Mutating a nanobody against bacterial CutA

The starting design is a 121-residue nanobody that sits against the bacterial divalent-cation tolerance protein CutA, mainly through CDR3. Nothing here is measured: structures and binding effects alike are computational predictions.

Target sequence: MRDAFWVYVTAENEAEAKLIAKTVVEERLAACANLLGGIQSIYWWEGKVCEGEEVALVLKTSNARKTELIDRIKQLHSYDCPCIVCLPIADGNPGFLSWIAAETS

Starting nanobody: QVQLQESGGGVVGPGGSLRLACAFSGRSFNKFKMAWFRQTPGEERDFVAAINQVTGETSYGDFVEGRFTITRDNAKNTVNLQMNFLKPEDTADYYCAAIRIIMASGSETYWGQGTQVTVSS

Computed backbone of the complex, before any changes:
């Protein structure tokens, strides 16, 4: 059963990404966050391929908190339809995976 | 629907102060980055100040030189621009803008009708 999730989020800038990360970790909705820095985005908008700059972050959370985490990020996020995608962690360092569950209980 | 109404413009002597206000009507004020721009006849709009909807972080155009302060009041759906030490060069129409990012970097911008600031000798 999938108990831990790698959650990818993009945000407008570093300050927004940091606010989201700190808030959801403080609220125990994620065990930790990694701020990955600036990214270049290529995306469809109004029928055209556009380019922009964003900031990416990764959160690690448990299955128990996943839905609540998504909802909380939506509340904090400035976008109407933010990128928030969850990838189940298939395997890893067992101590680290156990720690994710412990810190999000 | 989003509507913006500026107020507080007027005539002031050099070195004086004015406080502009922008009233936002519509849903989800807290999702909009709010900004002020200014325009003199025949020129493009110049960036004056912005305040981030999430972090409260502010930014200013270089010509501001620490003289202006943007603040927002989410309870009253307003944003203000305190303008101090006004110069004749600050004479312009001042516009409020509300910017909402929909997804990725795709955004929508809404503009007010503007308020005139005149700094006369």
């Amino acid at each position: 059963m999938r108990d831990a999730f790698w959650v990818y989020v993009t945000a407008e800038n570093e300050a927004e990404a940091k606010l989201i990360a700190k808030t959801v970790v403080e609220e125990r909705l994620a065990a930790c966050a990694n701020l990955l820095g600036g990214i270049q985005s290529i995306y469809w908008w109004e029928g055209k391929v556009c380019e922009g700059e964003e900031v990416a972050l990764v959160l690690k959370t448990s299955n128990a908190r996943k839905t609540e985490l998504i909802d909380r990020i939506k509340q904090l996020h400035s976008y109407d339809c933010p990128c928030i995608v969850c990838l189940p962690i298939a395997d890893g360092n067992p101590g680290f995976l156990s720690w994710i569950a412990a810190e999000t209980s | 629907q989003v509507q913006l109404q500026e107020s507080g413009g007027g005539v002031v002597g050099p070195g004086g102060s004015l406080r502009l206000a922008c009233a936002f009507s519509g849903r989800s004020f807290n999702k909009f980055k709010m900004a002020w721009f200014r325009q003199t006849p025949g020129e493009e709009r110049d960036f004056v100040a912005a305040i981030n909807q999430v972090t409260g972080e502010t930014s200013y155009g270089d010509f501001v030189e620490g003289r202006f302060t943007i603040t927002r009041d989410n309870a009253k759906n307003t944003v203000n621009l305190q303008m101090n030490f006004l110069k004749p060069e600050d004479t312009a129409d001042y516009y409020c803008a509300a910017i909402r990012i929909i997804m990725a970097s795709g955004s929508e911008t809404y503009w007010g009708q503007g308020t005139q600031v005149t700094v006369s000798s």

Numbering runs sequentially along each chain, not by an antibody scheme. In CDR3, I101 and I102 hydrogen-bond backbone to backbone with the target's D80–C81 stretch, and R100 forms a salt bridge with target D80. Binder residues I101 to S105 lie across the target's aromatic Y79, W45 and Y43. CDR1 adds a salt bridge from K33 to target E12, while CDR2 rests on target E16 and S78. This design is the current lead until a trial improves on it.

1. With T55→K in place, the binder is predicted to bind about as well as before. In CDR2, T55 only grazes target A15 and E16, whereas lysine reaches L19 on the same helix. Binder K31 also loses its hydrogen bond to the target H77 backbone, so gain and loss may cancel. The mutation is not kept.

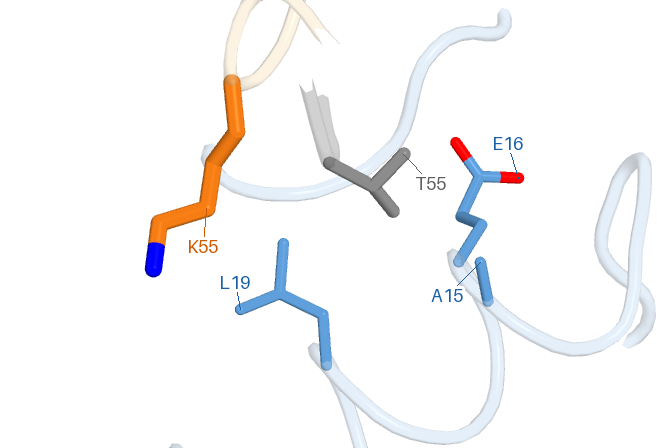
T55→K near target A15, E16 and L19, with the old side chain gray, the new one orange and target residues blue. Throughout, dashed lines are the polar contacts of just the one model drawn; some don't hold up in repeat predictions, and the text doesn't count them.

2. What A104→L/S105→Y does to predicted binding is weaken it. Both original residues lie against target Y43, and A104's backbone hydrogen-bonds to target Y79. The mutant cannot be placed reliably. Crowding is a reasonable guess, but neither mutation can be singled out.

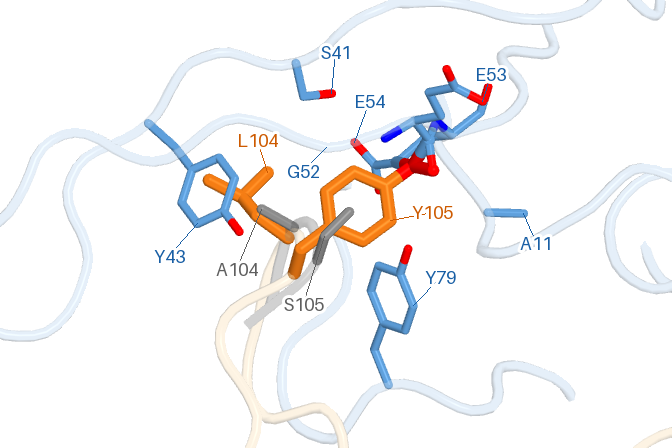
A104→L/S105→Y among target residues including Y43, G52 and Y79.

3. The predicted interface for S105→R/G106→Y is likely worse than the current lead's. Binder S105 rests on target Y43, and G106 skims target Y43 and W45. With large side chains at both positions, no dependable binding mode emerges, perhaps because the loop no longer fits over those rings.

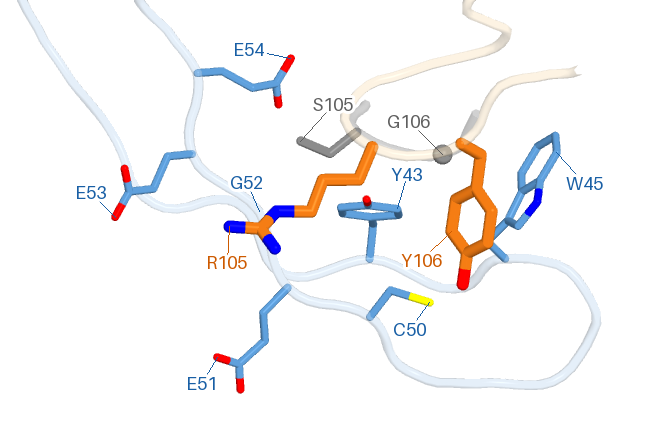
S105→R/G106→Y with target Y43, W45 and the C50–E54 stretch.

4. With K33→F/S107→F in place, the binder is expected to bind worse. Phenylalanine cannot replace K33's salt bridge to target E12, and S107 has only a glancing contact with target W45. Losing the charge pair may matter, though the mutant's placement is too uncertain to tell.

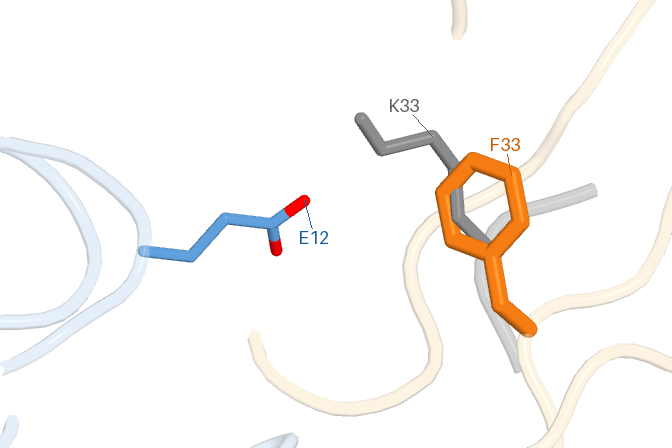
K33→F beside target E12.

5. The computed effect of K31→W/G106→W is to weaken binding. Binder K31 donates hydrogen bonds to the backbone of target K74 and H77, while G106 sits lightly by target Y43 and W45. Rigid indole rings may be hard to accommodate, but there is no trustworthy pose to check that against.

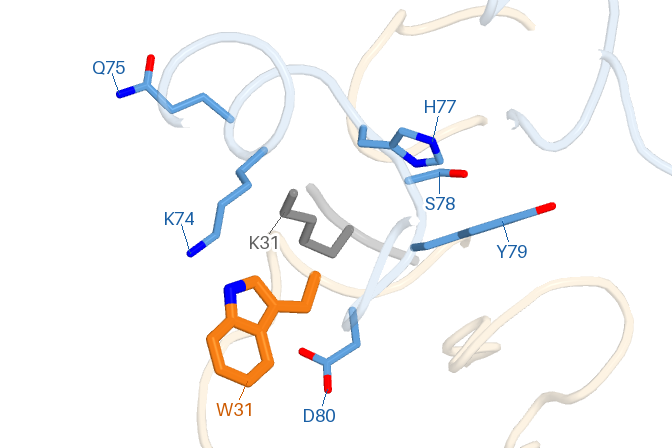
K31→W near target K74, H77 and their neighbours.

6. The predicted interface for Q53→H/I101→L is likely better than the current lead's. H53 keeps glutamine's packing against target S78 and adds a hydrogen bond to its backbone. L101 retains the contacts with target E12, Y79 and D80 and also reaches S78. A closer fit around that serine plausibly outweighs binder K31's lost bond to target H77, although the credit cannot be divided. Both mutations carry forward.

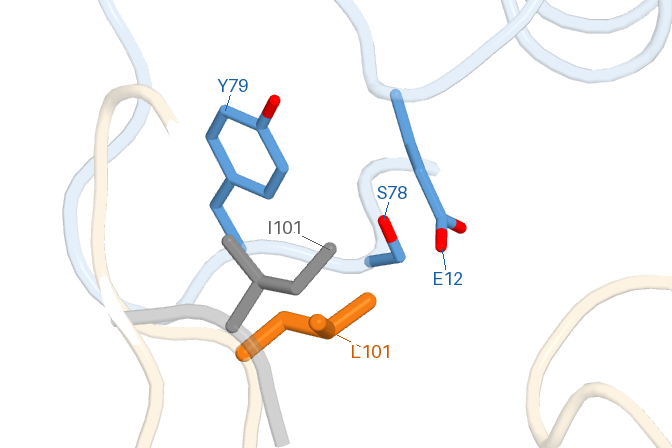
I101→L with target E12, S78 and Y79.

7. With K33→Y/N52→H in place, modelled binding is worse. H52 hydrogen-bonds to target E12 as asparagine does, but Y33 gives up the salt bridge and finds no stable contact. Binder A104 also loses its backbone bond to target Y79. Those losses seem to outweigh the bonds binder K31 gains to the backbone of target K74, H77 and Y79.

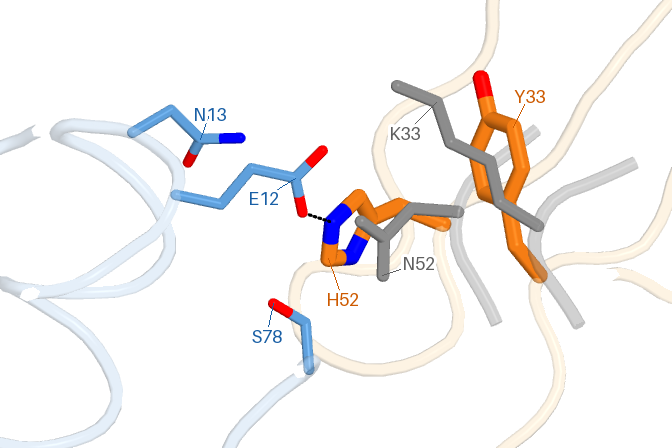
K33→Y/N52→H with target E12, N13 and S78.

8. What G106→K does to predicted binding is weaken it. Lysine lies against target Y43, W45 and C50, where glycine makes little contact, but neighbouring binder S105 loses its packing on Y43. The long, charged side chain may shift the loop or pay a price for being shielded from water. Extra contact is not automatically a gain.

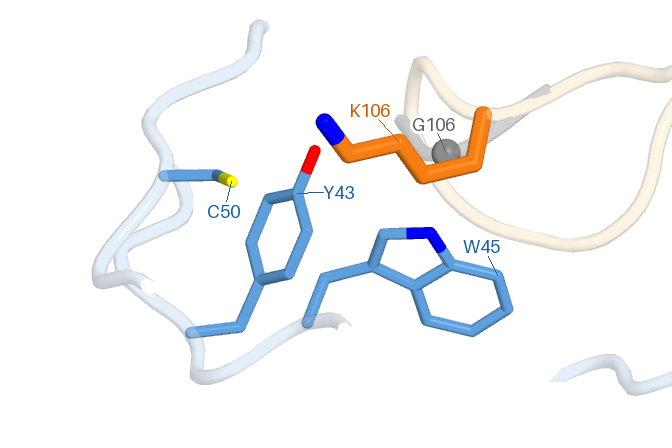
G106→K with target Y43, W45 and C50.

9. The computed interface for S107→N is likely on a par with the current lead's. Serine and asparagine both just brush target W45, so exchanging these small polar residues changes little. S107 stays.

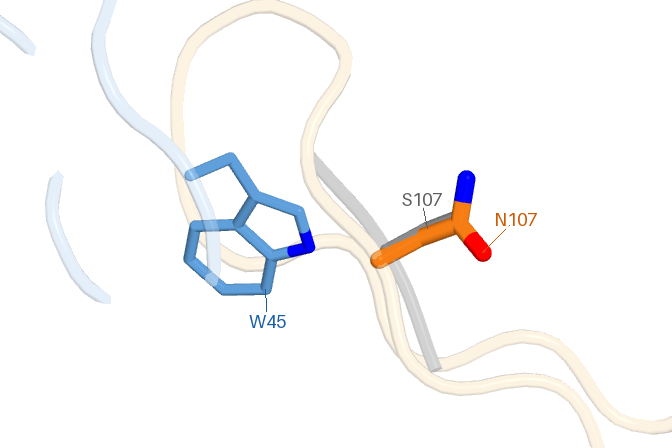
S107→N beside target W45.

10. With E57→P/G106→R in place, the binder is predicted to bind worse. Both original contacts are marginal, E57 with target A15 and G106 with target Y43 and W45, and the mutant has no convincing pose. Arginine may share lysine's problem at 106, or proline may distort CDR2.

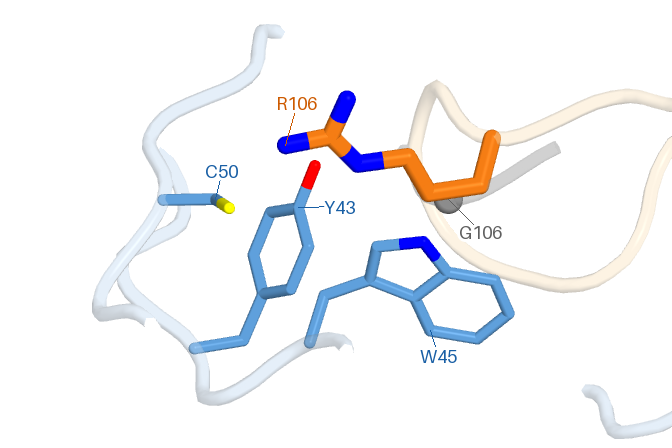
G106→R with target Y43, W45 and C50.

11. The expected effect of E57→L is to strengthen binding. Glutamate hardly meets target A15, whereas leucine packs against it, and binder S105 gains a backbone hydrogen bond to target Y43. A nonpolar side chain probably suits this helix, where A15 and L19 offer hydrophobic surface and E16 could repel an acid. L57 joins the current lead.

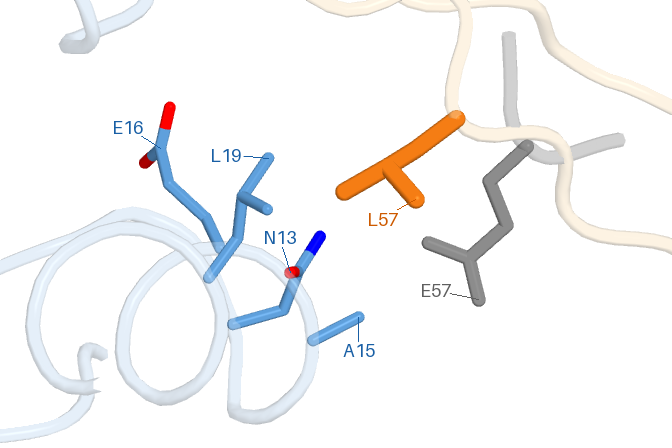
E57→L with target N13, A15, E16 and L19.

12. The predicted interface for L101→I/A104→P is likely far worse than the current lead's, and the binder's position becomes uncertain. Beforehand, L101 contacts target S78, Y79 and D80, and A104 rests on target Y43 with a backbone bond to Y79. Since the starting design accommodates I101, proline is the stronger suspect: it restricts the backbone and lacks an amide hydrogen. It is not tested alone, however.

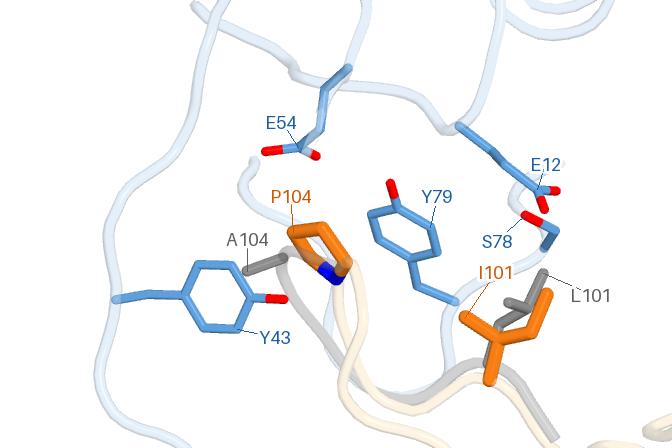
L101→I/A104→P among target residues including Y43, S78 and Y79.

13. With N52→E/V54→T/I102→R in place, computed binding is far worse. R102 keeps isoleucine's packing on target W45 and its backbone bonds, and adds a salt bridge to target D80. T54 trades packing on target L76 for a bond to its backbone and contact with Q75. But E52, replacing a loosely engaged asparagine, puts negative charge near target E12 and E16. That repulsion is a plausible cause, along with the hydrogen bonds lost from binder H53 to target S78 and from binder S105 to target Y43.

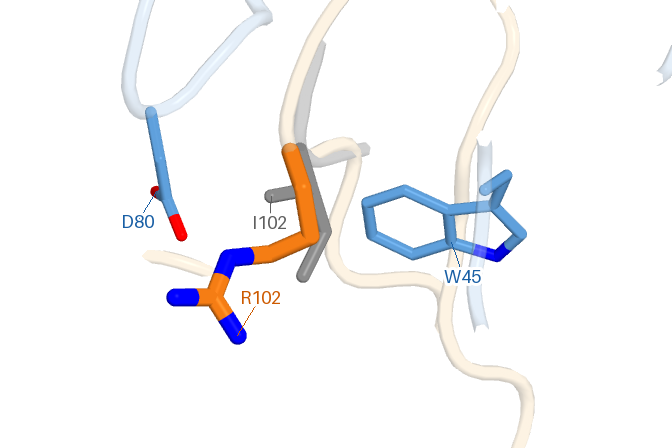
I102→R with target W45 and D80.

14. What A104→M/G106→V/E108→Y does to predicted binding is strengthen it. M104 preserves alanine's contacts with target Y43 and Y79, and V106 turns a faint touch on target Y43 and W45 into packing. Where E108 has no lasting contact, Y108 lies against target W45 and hydrogen-bonds to W45 and E46. Binder S105 swaps its backbone bond to target Y43 for a side-chain one and settles against target G52. Fuller coverage of the aromatic patch probably explains the gain, though no mutation is isolated. All three carry forward.

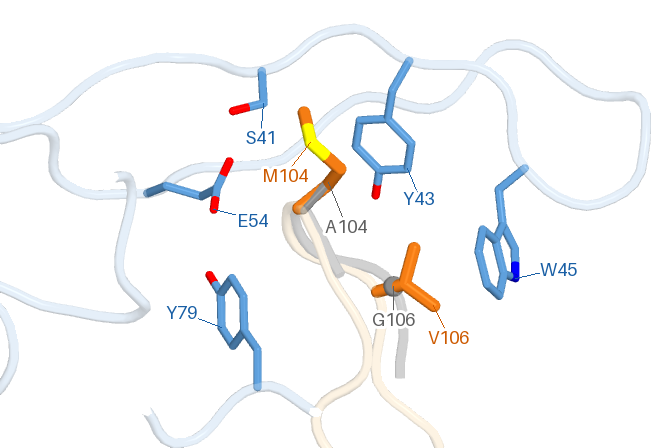
A104→M/G106→V among target residues including Y43, W45 and Y79.

15. The modelled interface for S105→H is likely far worse than the current lead's. Histidine packs against target Y43 and G52 and bonds to the E53 backbone, and binder M104 picks up target E54. However, serine's hydrogen bond to Y43 goes, as does binder Y108's packing on target W45. The larger side chain may push the loop out of its seat.

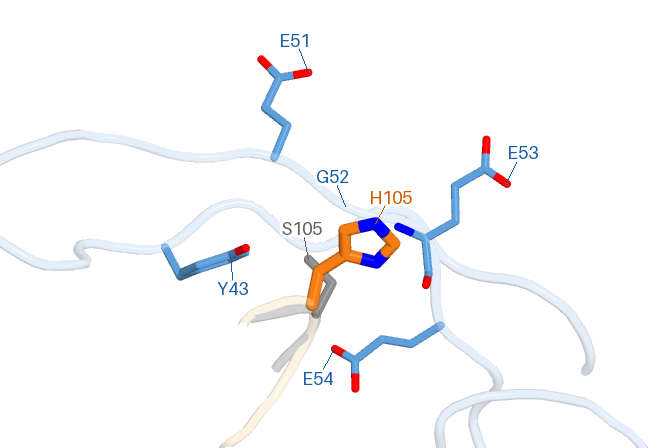
S105→H with target Y43 and the E51–E54 stretch.

16. With N52→T/S105→Y in place, the binder is expected to bind far worse. T52 drops asparagine's slight contacts with target E16 and S78. Y105 still meets target G52 but lacks the bond to Y43, and binder Y108 loses both its packing and its hydrogen bond with target W45. The resemblance to trial 15 suggests bulk at 105, although T52 may contribute.

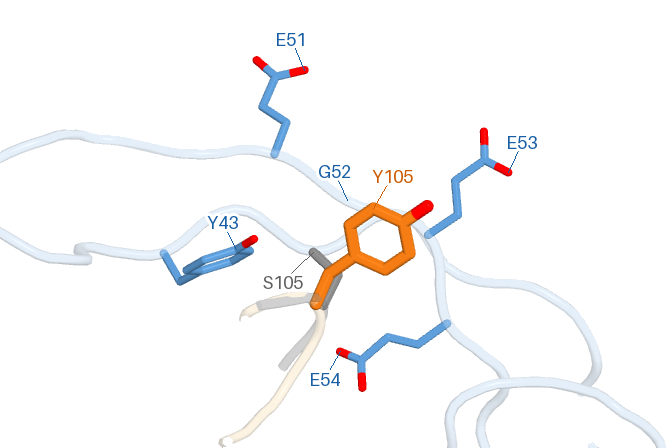
S105→Y with target Y43 and the E51–E54 stretch.

17. The predicted effect of S105→Q is to weaken binding. Glutamine extends along target G52, E53 and E54 and bonds to the E53 backbone. Yet serine's bond to target Y43 is lost again, along with binder Y108's hold on target W45. Glutamine's flexibility may be why it costs less than histidine.

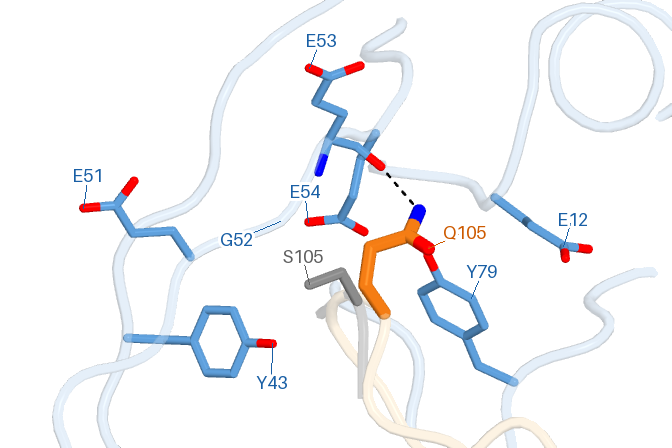
S105→Q among target residues including Y43, G52, E53 and E54.

The best design overall comes from trial 14 and carries Q53→H/E57→L/I101→L/A104→M/G106→V/E108→Y. It is predicted to bind far better than the starting design, and its interface is modelled with confidence.

Final nanobody: QVQLQESGGGVVGPGGSLRLACAFSGRSFNKFKMAWFRQTPGEERDFVAAINHVTGLTSYGDFVEGRFTITRDNAKNTVNLQMNFLKPEDTADYYCAAIRLIMMSVSYTYWGQGTQVTVSS

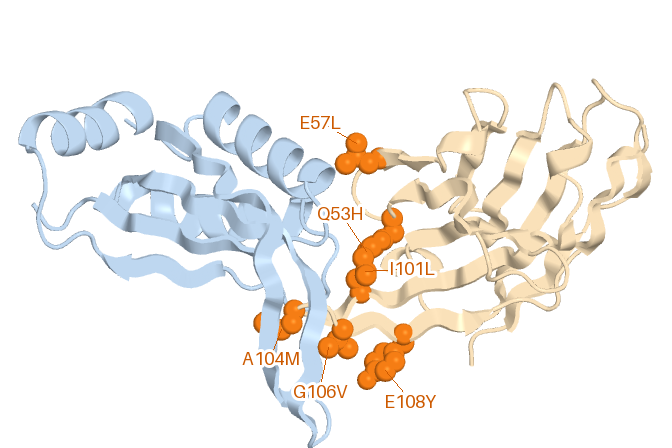
The final complex, with the target pale blue, the binder pale orange and side chains that differ from the start as orange spheres.

For this face of CutA, the predictions favor a CDR3 anchored by backbone hydrogen bonds from binder positions 101 and 102 to the target's D80–C81 stretch. Hydrophobic side chains at 101 to 104, a compact valine at 106 and a tyrosine at 108 cover the target's Y43, W45 and Y79. Position 105 does best as serine, which is small and can hydrogen-bond to target Y43.

Around that core, the favored design keeps positive charges at binder K33 and R100, paired with target E12 and D80. In CDR2, H53 hydrogen-bonds to the target S78 backbone, and nonpolar L57 covers target A15 and L19.

The predictions argue most clearly against larger residues at binder position 105 and lysine at 106. Combined mutations also cast doubt on arginine or aromatics at 106, an acid at 52, proline at 57 or 104, and replacing K33 with an aromatic. Check any new contact against what its neighbours lose, especially on target Y43 and W45.